# Editing a minibinder against a nuclear transport factor 2 family protein

The target is a nuclear transport factor 2 family protein from Phenylobacterium sp.

Target sequence: MTIETDLLALEDQFWTGGPEAYIAHADASCLVVFAGMAAVMDRDAIAKTAEKGRWKDVRLTPTGFLQLAPSVAVVAYDAEATRKDGAAHKARVSSTYVKRDDGWKLAAHQQTEIAAEET

Starting binder: SLPEVYAMLYGGGFTPEDAVELARELKEQGELTPEIKRAIVVYVRKYAPNADELVRRIEEIARQ

Folding the sequences together gives this model.
Amino acid sequence: MTIETDLLALEDQFWTGGPEAYIAHADASCLVVFAGMAAVMDRDAIAKTAEKGRWKDVRLTPTGFLQLAPSVAVVAYDAEATRKDGAAHKARVSSTYVKRDDGWKLAAHQQTEIAAEET
Amino acid sequence: SLPEVYAMLYGGGFTPEDAVELARELKEQGELTPEIKRAIVVYVRKYAPNADELVRRIEEIARQ
Repeated sequence: MTIETDLLALEDQFWTGGPEAYIAHADASCLVVFAGMAAVMDRDAIAKTAEKGRWKDVRLTPTGFLQLAPSVAVVAYDAEATRKDGAAHKARVSSTYVKRDDGWKLAAHQQTEIAAEET
Repeated sequence: SLPEVYAMLYGGGFTPEDAVELARELKEQGELTPEIKRAIVVYVRKYAPNADELVRRIEEIARQ
């Protein structure tokens, strides 16, 4: 059991779960980065964006881990998922976590979308 | 808000049809600003095979 493995399990909950995943495991404010935006969002605001079941067939493939301090760690992975209409989504992800008294909390999340390969 | 819209679209797995419905809901709530509409149109044009049709629907919604 490693910190990296624990954080990847949290990432899986963020992809596959609903608002409760963010309420439980996001820090009070998170830096969120997607194409076209970067913003600090409150935990409640992020949770509102996370309908359970929005992603199907989620697969996360670890690509990196960095512990910057005892209470600060970054995981990186490639994400593959399918939207509800069957369209593929692929992204390279980094997520930064801070350890609080009740566990690791998501503090930053960045996706760099990559083109789905033609089959 | 604009960040919430971006997070729904890009992080929330919205399909192009979901994006059109989002525009409708925001219009009904009085929250479909020009900036938010533009963000939704950009998303639809990037991901929808039938983008022209969906953009027309979004523009019609905005005019209501």

Nothing here is measured: all structures and effects on binding are computed predictions.

## The end of helix 1 and its surroundings

Q: What does G12E do at the end of the binder's first helix?

A: Predicted binding is much weaker, so the starting design remains the baseline. Binder Gly12 only grazes target Thr49, Arg54 and Trp55, and with glutamate there the binder cannot be placed reliably. A carboxylate may be costly to bury at this spot, despite the nearby arginine.

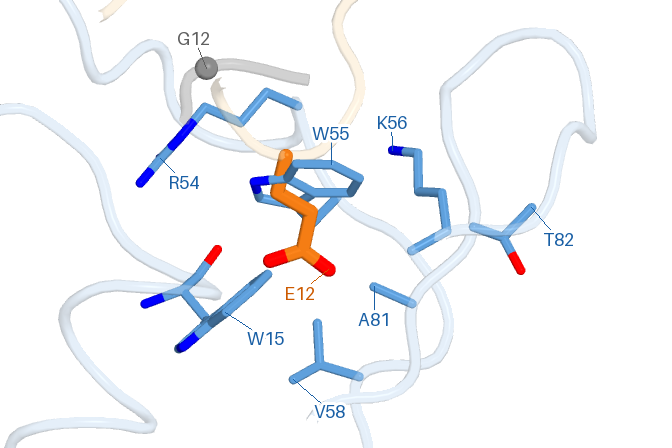
G12E laid onto the baseline's pose near target Arg54 and Trp55, with the old side chain gray, the new one orange and target residues blue. The close-ups each come from a single predicted structure, whose polar contacts are dashed; the text counts only contacts that most of the models share.

Q: How does T15Y, in the following loop, fare?

A: It is predicted to impair binding and is dropped. Binder Thr15 rests against target Asp85, whereas the mutant has no dependable bound arrangement. The aromatic ring may be too bulky here.

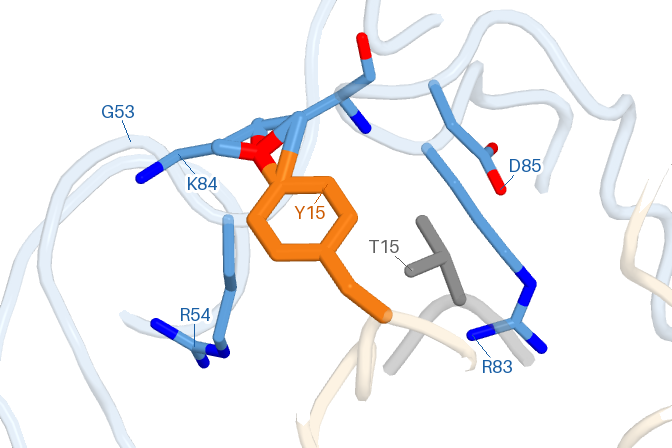
T15Y beside target Arg83, Lys84 and Asp85.

Q: What about D18E in helix 2 with Y43K in helix 3?

A: Predicted binding is reduced, and the baseline stands. Originally, binder Asp18 forms a salt bridge with target Lys84, and binder Tyr43 hydrogen-bonds to target Arg83. The mutant's placement is uncertain. Lysine might repel that arginine, but the pair does not isolate either edit.

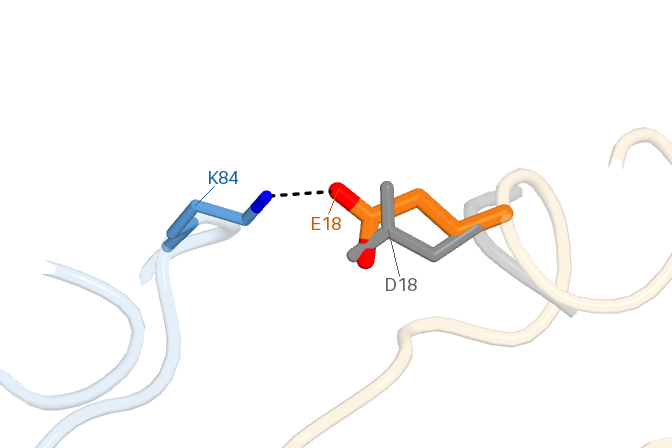
D18E beside target Lys84.

Q: Does G12D, with a shorter acid, behave like G12E?

A: Yes, predicted binding is again greatly reduced, and the edit is discarded. Glycine's faint contacts with target Thr49, Arg54 and Trp55 give way to an unreliable pose. Two acids of different length now suggest that negative charge is unwelcome here.

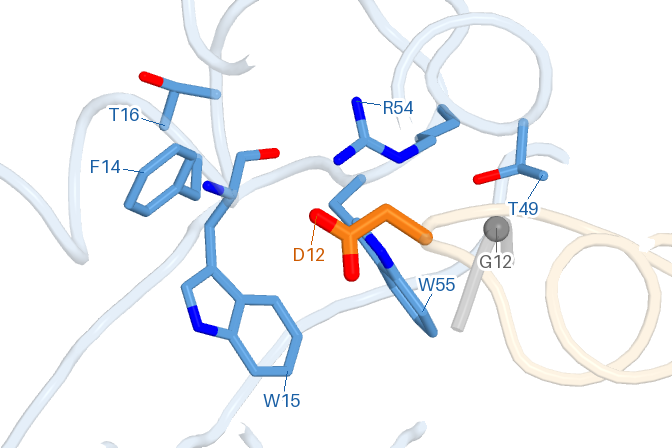
G12D laid onto the baseline's pose near target Thr49, Arg54 and Trp55.

## Along helix 1 and across to helix 3

Q: What happens with A7S and G13A together?

A: Predicted binding is essentially unchanged, and neither is kept. Binder Ser7 retains alanine's contacts with target Met41 and Thr49 and adds a hydrogen bond to the latter. Binder Ala13 leans on target Arg54 and Trp55, which glycine hardly reaches. Losses may offset these gains: binder Gly11 gives up its backbone hydrogen bond to target Trp55, and binder Glu4 leaves target Ala45.

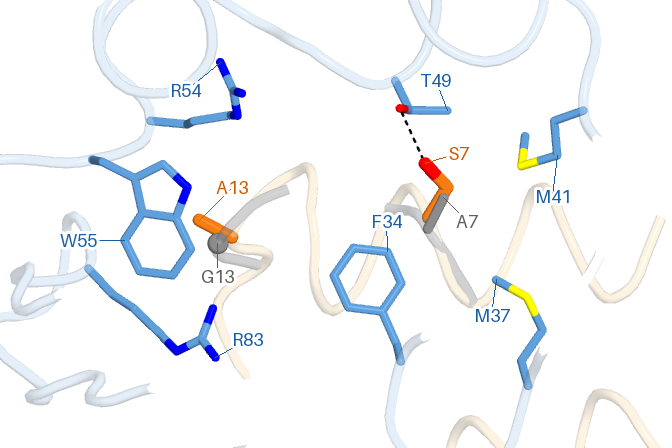
A7S and G13A with target Met41, Thr49, Arg54 and Trp55.

Q: And if A7S is paired with E4Q?

A: Predicted binding is weaker, so the baseline holds. Binder Glu4 normally touches target Ala45 and pairs with target Lys48, while binder Ala7 meets target Met41 and Thr49. This mutant yields no trustworthy pose. Since the previous one tolerates serine, losing glutamate's charge is the likelier cause, though E4Q is not tested alone.

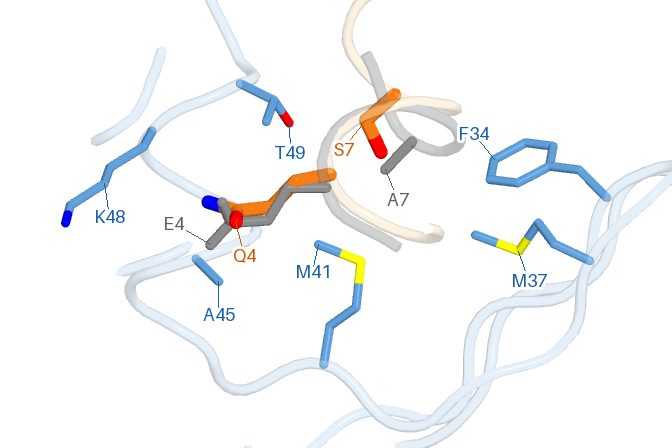
E4Q and A7S with target Met41, Ala45, Lys48 and Thr49.

Q: What comes of removing two hydroxyls with T15I and Y43F?

A: Predicted binding stays about level, and both are set aside. Binder Ile15 reaches target Lys84 as well as Asp85, while binder Phe43 loses tyrosine's hydrogen bond to target Arg83. That arginine instead bonds to binder Tyr47 and the backbones of binder Leu9 and Phe14, which may compensate.

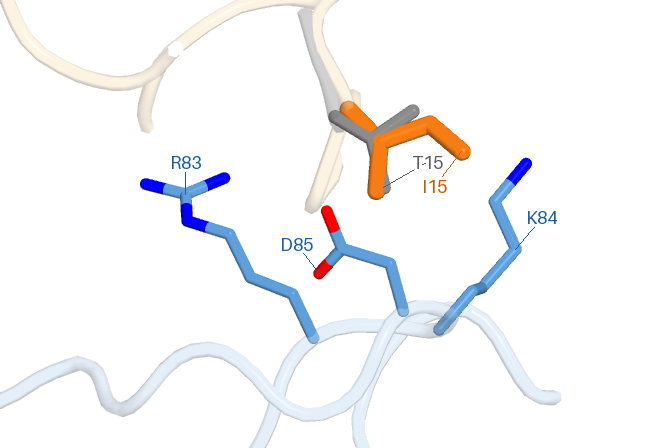
T15I beside target Arg83, Lys84 and Asp85.

Q: How does Y47R in helix 3 affect binding?

A: It leaves predicted binding about the same and is not adopted. Binder Tyr47 lies against target Glu113 and hydrogen-bonds to it. Arginine makes a salt bridge there but also approaches target Arg83, so attraction and repulsion plausibly cancel.

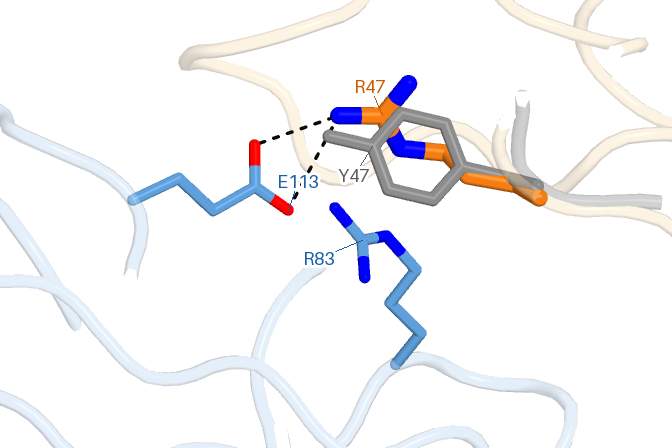
Y47R with target Arg83 and Glu113.

Q: What does the larger side chain of A7L do?

A: Predicted binding is practically unchanged, so alanine stays. Binder Leu7 keeps the contacts with target Met41 and Thr49 and extends to target Phe34 and Ile46. This hydrophobic patch seems to have room, but the contacts do not explain why filling it brings no gain.

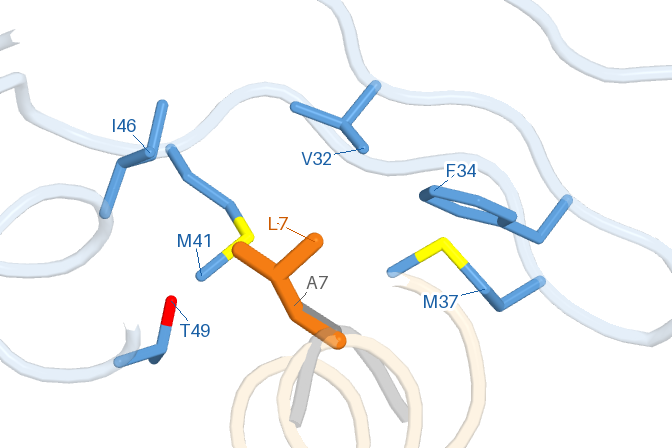
A7L among target Phe34, Met41, Ile46 and Thr49.

## The binder's loop and the helices around it

Q: What follows from G12N with F14Y?

A: Predicted binding is improved, and this mutant becomes the baseline. Where glycine makes only glancing contact, binder Asn12 hydrogen-bonds to the backbone of target Thr49 and sits against target Ala50 and Arg54. Binder Tyr14, like the phenylalanine before it, merely brushes target Arg83. Elsewhere, binder Glu4 gains contact with target Thr49, and binder Tyr47 with target Arg83.

Asparagine is about the size of aspartate, but its neutral amide can donate a hydrogen bond to a backbone carbonyl. That may explain the contrast with G12D, although F14Y could share the credit.

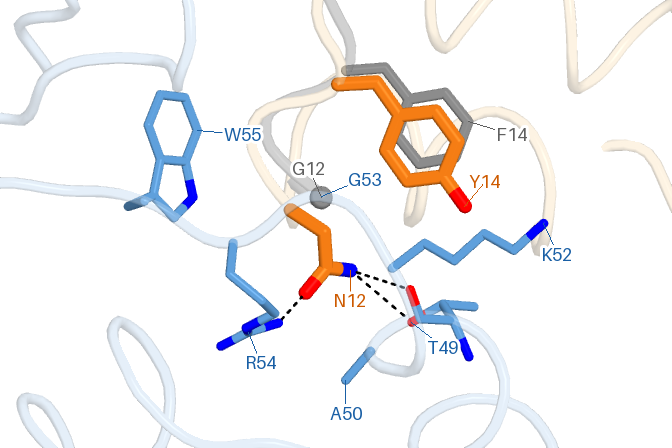
G12N and F14Y near target Thr49, Ala50 and Arg54.

Q: How do Y6L in helix 1 and K46R in helix 3 fare?

A: Together they are predicted to improve binding, and both are carried forward. Binder Leu6 keeps tyrosine's contact with target Met37, while target Gly36 now meets binder Tyr10 instead. Binder Arg46 preserves lysine's salt bridge to target Glu113. Binder Pro3 and Glu4 lose touch with target Ala39 and Thr49, respectively. These contacts offer no clear reason for the gain.

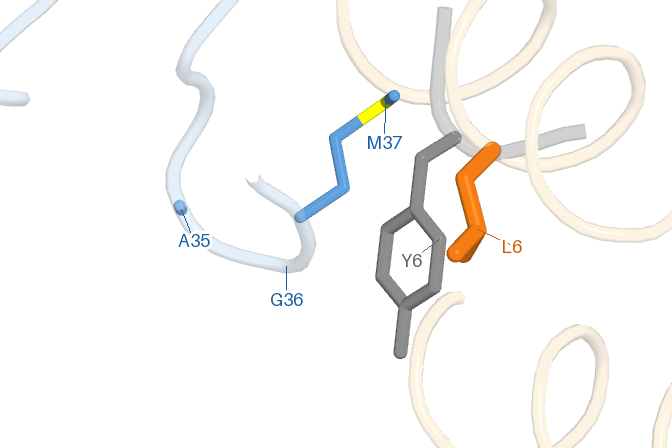
Y6L beside target Ala35, Gly36 and Met37.

Q: What if T15K puts a positive charge in the loop?

A: Predicted binding is reduced, and threonine is retained. In this baseline, binder Thr15 touches target Lys84 and Asp85; lysine touches only the aspartate. The salt bridge from binder Asp18 to target Lys84 disappears, and hydrogen bonds around binder Asn12 rearrange. Repulsion between the two lysines is a possible cause.

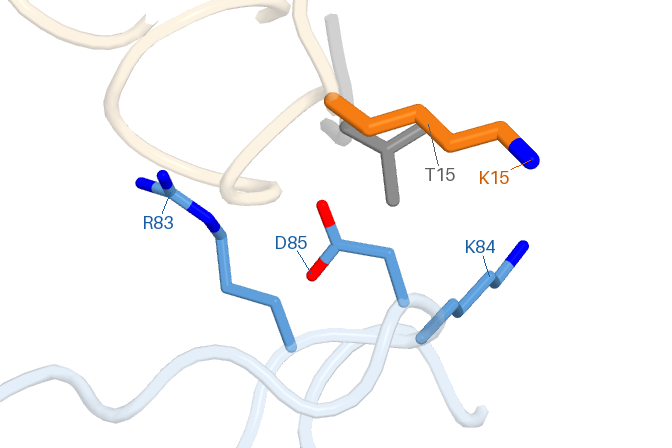
T15K beside target Arg83, Lys84 and Asp85.

Q: What does D18E do on its own?

A: Predicted binding is stronger, and the edit joins the baseline. Binder Asp18 pairs with target Lys84, whereas the longer Glu18 pairs with target Arg54. Binder Asn12 trades hydrogen bonds with target Thr49 and Arg54 for one to the backbone of target Glu51, and binder Glu25 loses a salt bridge to target Lys52.

The extra reach may seat this region more comfortably. The result also casts suspicion on Y43K in the earlier pair, though the baseline has since changed.

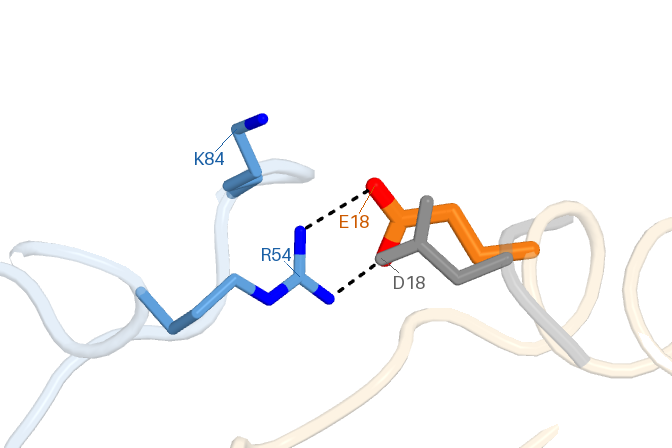
D18E with target Arg54 and Lys84.

## The start of helix 1

Q: What is the effect of P3I?

A: It is predicted to improve binding and is kept. Binder Pro3 contacts only target Met41 in this baseline, while isoleucine also covers target Ala39. Binder Ala7 gains contact with target Met37, and binder Tyr43 recovers its hydrogen bond to target Arg83. The branched side chain probably fits this nonpolar strand surface more fully.

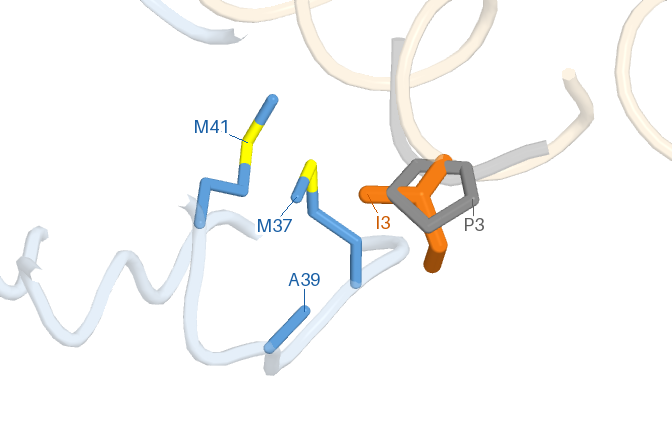
P3I beside target Met37, Ala39 and Met41.

Q: How about E4D combined with L6F?

A: Predicted binding is far weaker, and both are rejected. Binder Asp4 still touches target Thr49 but lacks glutamate's salt bridge to target Lys48. Binder Phe6 meets target Gly36 as well as Met37, while binder Ala7 loses that methionine. The shorter acid may fall short of the lysine, consistent with the E4Q mutant, but the ring could also contribute.

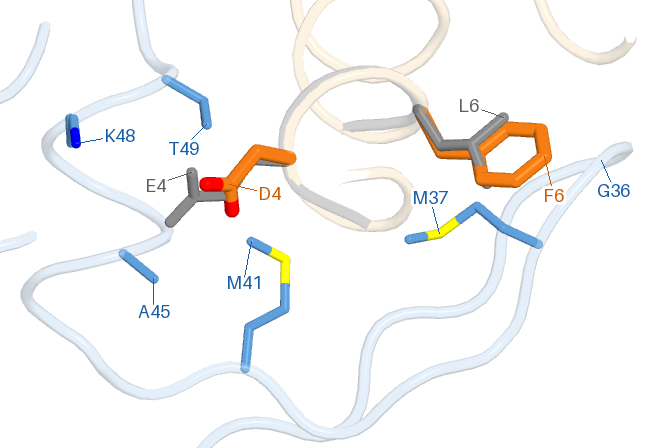
E4D and L6F with target Gly36, Met37, Lys48 and Thr49.

## Helix 3 and target Arg83

Q: What does Y43R change?

A: Predicted binding is sharply reduced, so tyrosine remains. A hydrogen bond to target Arg83 is replaced by two positive charges close together, and binder Asn12 and Tyr14 lose their hydrogen bonds to target Glu51. Repulsion would fit both this result and the Y43K mutant, as well as the tolerance of neutral phenylalanine.

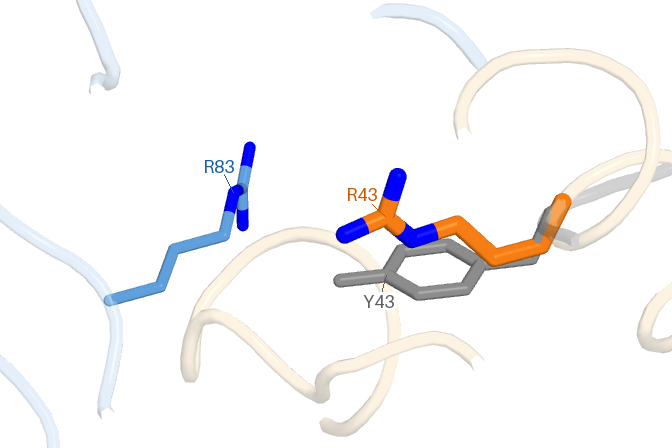
Y43R beside target Arg83.

Q: What happens with P16N in helix 2 plus Y47W?

A: The pair is predicted to impair binding severely and is not kept. Binder position 16 makes little contact with either side chain. Binder Trp47 stays against target Arg83 and reaches target Ala87, Ala88 and His89, but loses tyrosine's hydrogen bond to target Glu113. Binder Tyr43 also loses its bond to target Arg83. These polar losses may outweigh the new packing, although removing proline could also loosen the backbone.

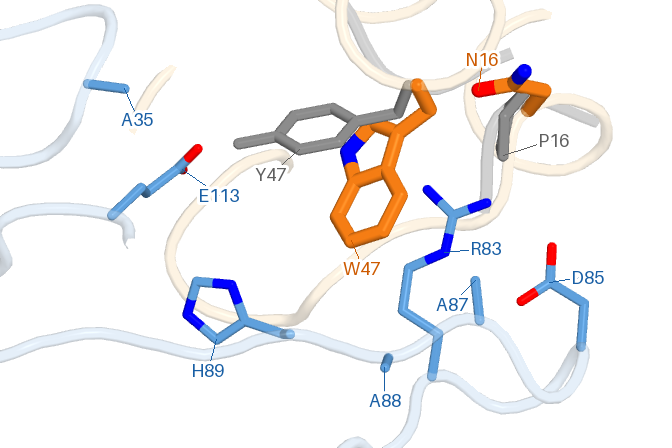
Y47W and P16N with target Arg83, Asp85, His89 and Glu113.

## The whole interface

The best design carries P3I, Y6L, G12N, F14Y, D18E and K46R. Its predicted binding is much stronger than the starting design's, and its interface is modelled with confidence.

Final binder: SLIEVLAMLYGNGYTPEEAVELARELKEQGELTPEIKRAIVVYVRRYAPNADELVRRIEEIARQ

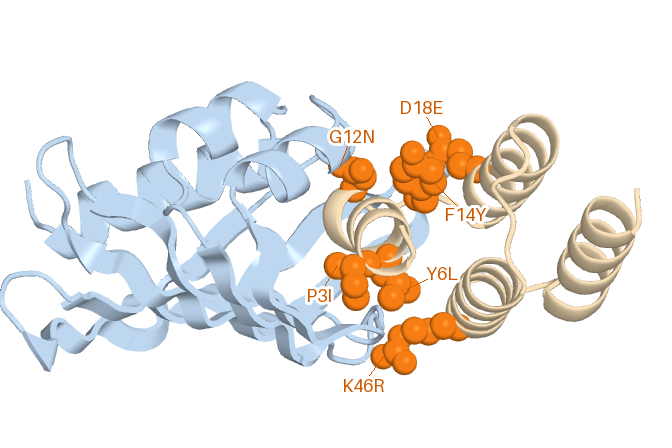
The final complex, with the target pale blue, the binder pale orange and side chains that differ from the start as orange spheres.

Along helix 1, the predictions favor nonpolar surfaces: binder Ile3, Leu6, Ala7 and Tyr10 cover the target's patch from Phe34 to Met41, and binder Met8 meets target Thr49. Beside them, they favor a long acid, binder Glu4, reaching target Lys48.

Around the loop, they favor a neutral amide at binder position 12 for bonding to the target's backbone, a compact uncharged residue at 15, and glutamate at 18 facing target Arg54. Binder Gly11 and Tyr14 add hydrogen bonds to target Trp55 and Glu51, respectively. On helix 3, binder Tyr43 bonds to target Arg83, while binder Arg46 and Tyr47 engage target Glu113.

On the binder, the predictions argue against acids at position 12, tyrosine or lysine at 15, and positive charge at 43. With less certainty, because the edits come in pairs, they also disfavor shortening or neutralizing Glu4 and placing tryptophan at 47.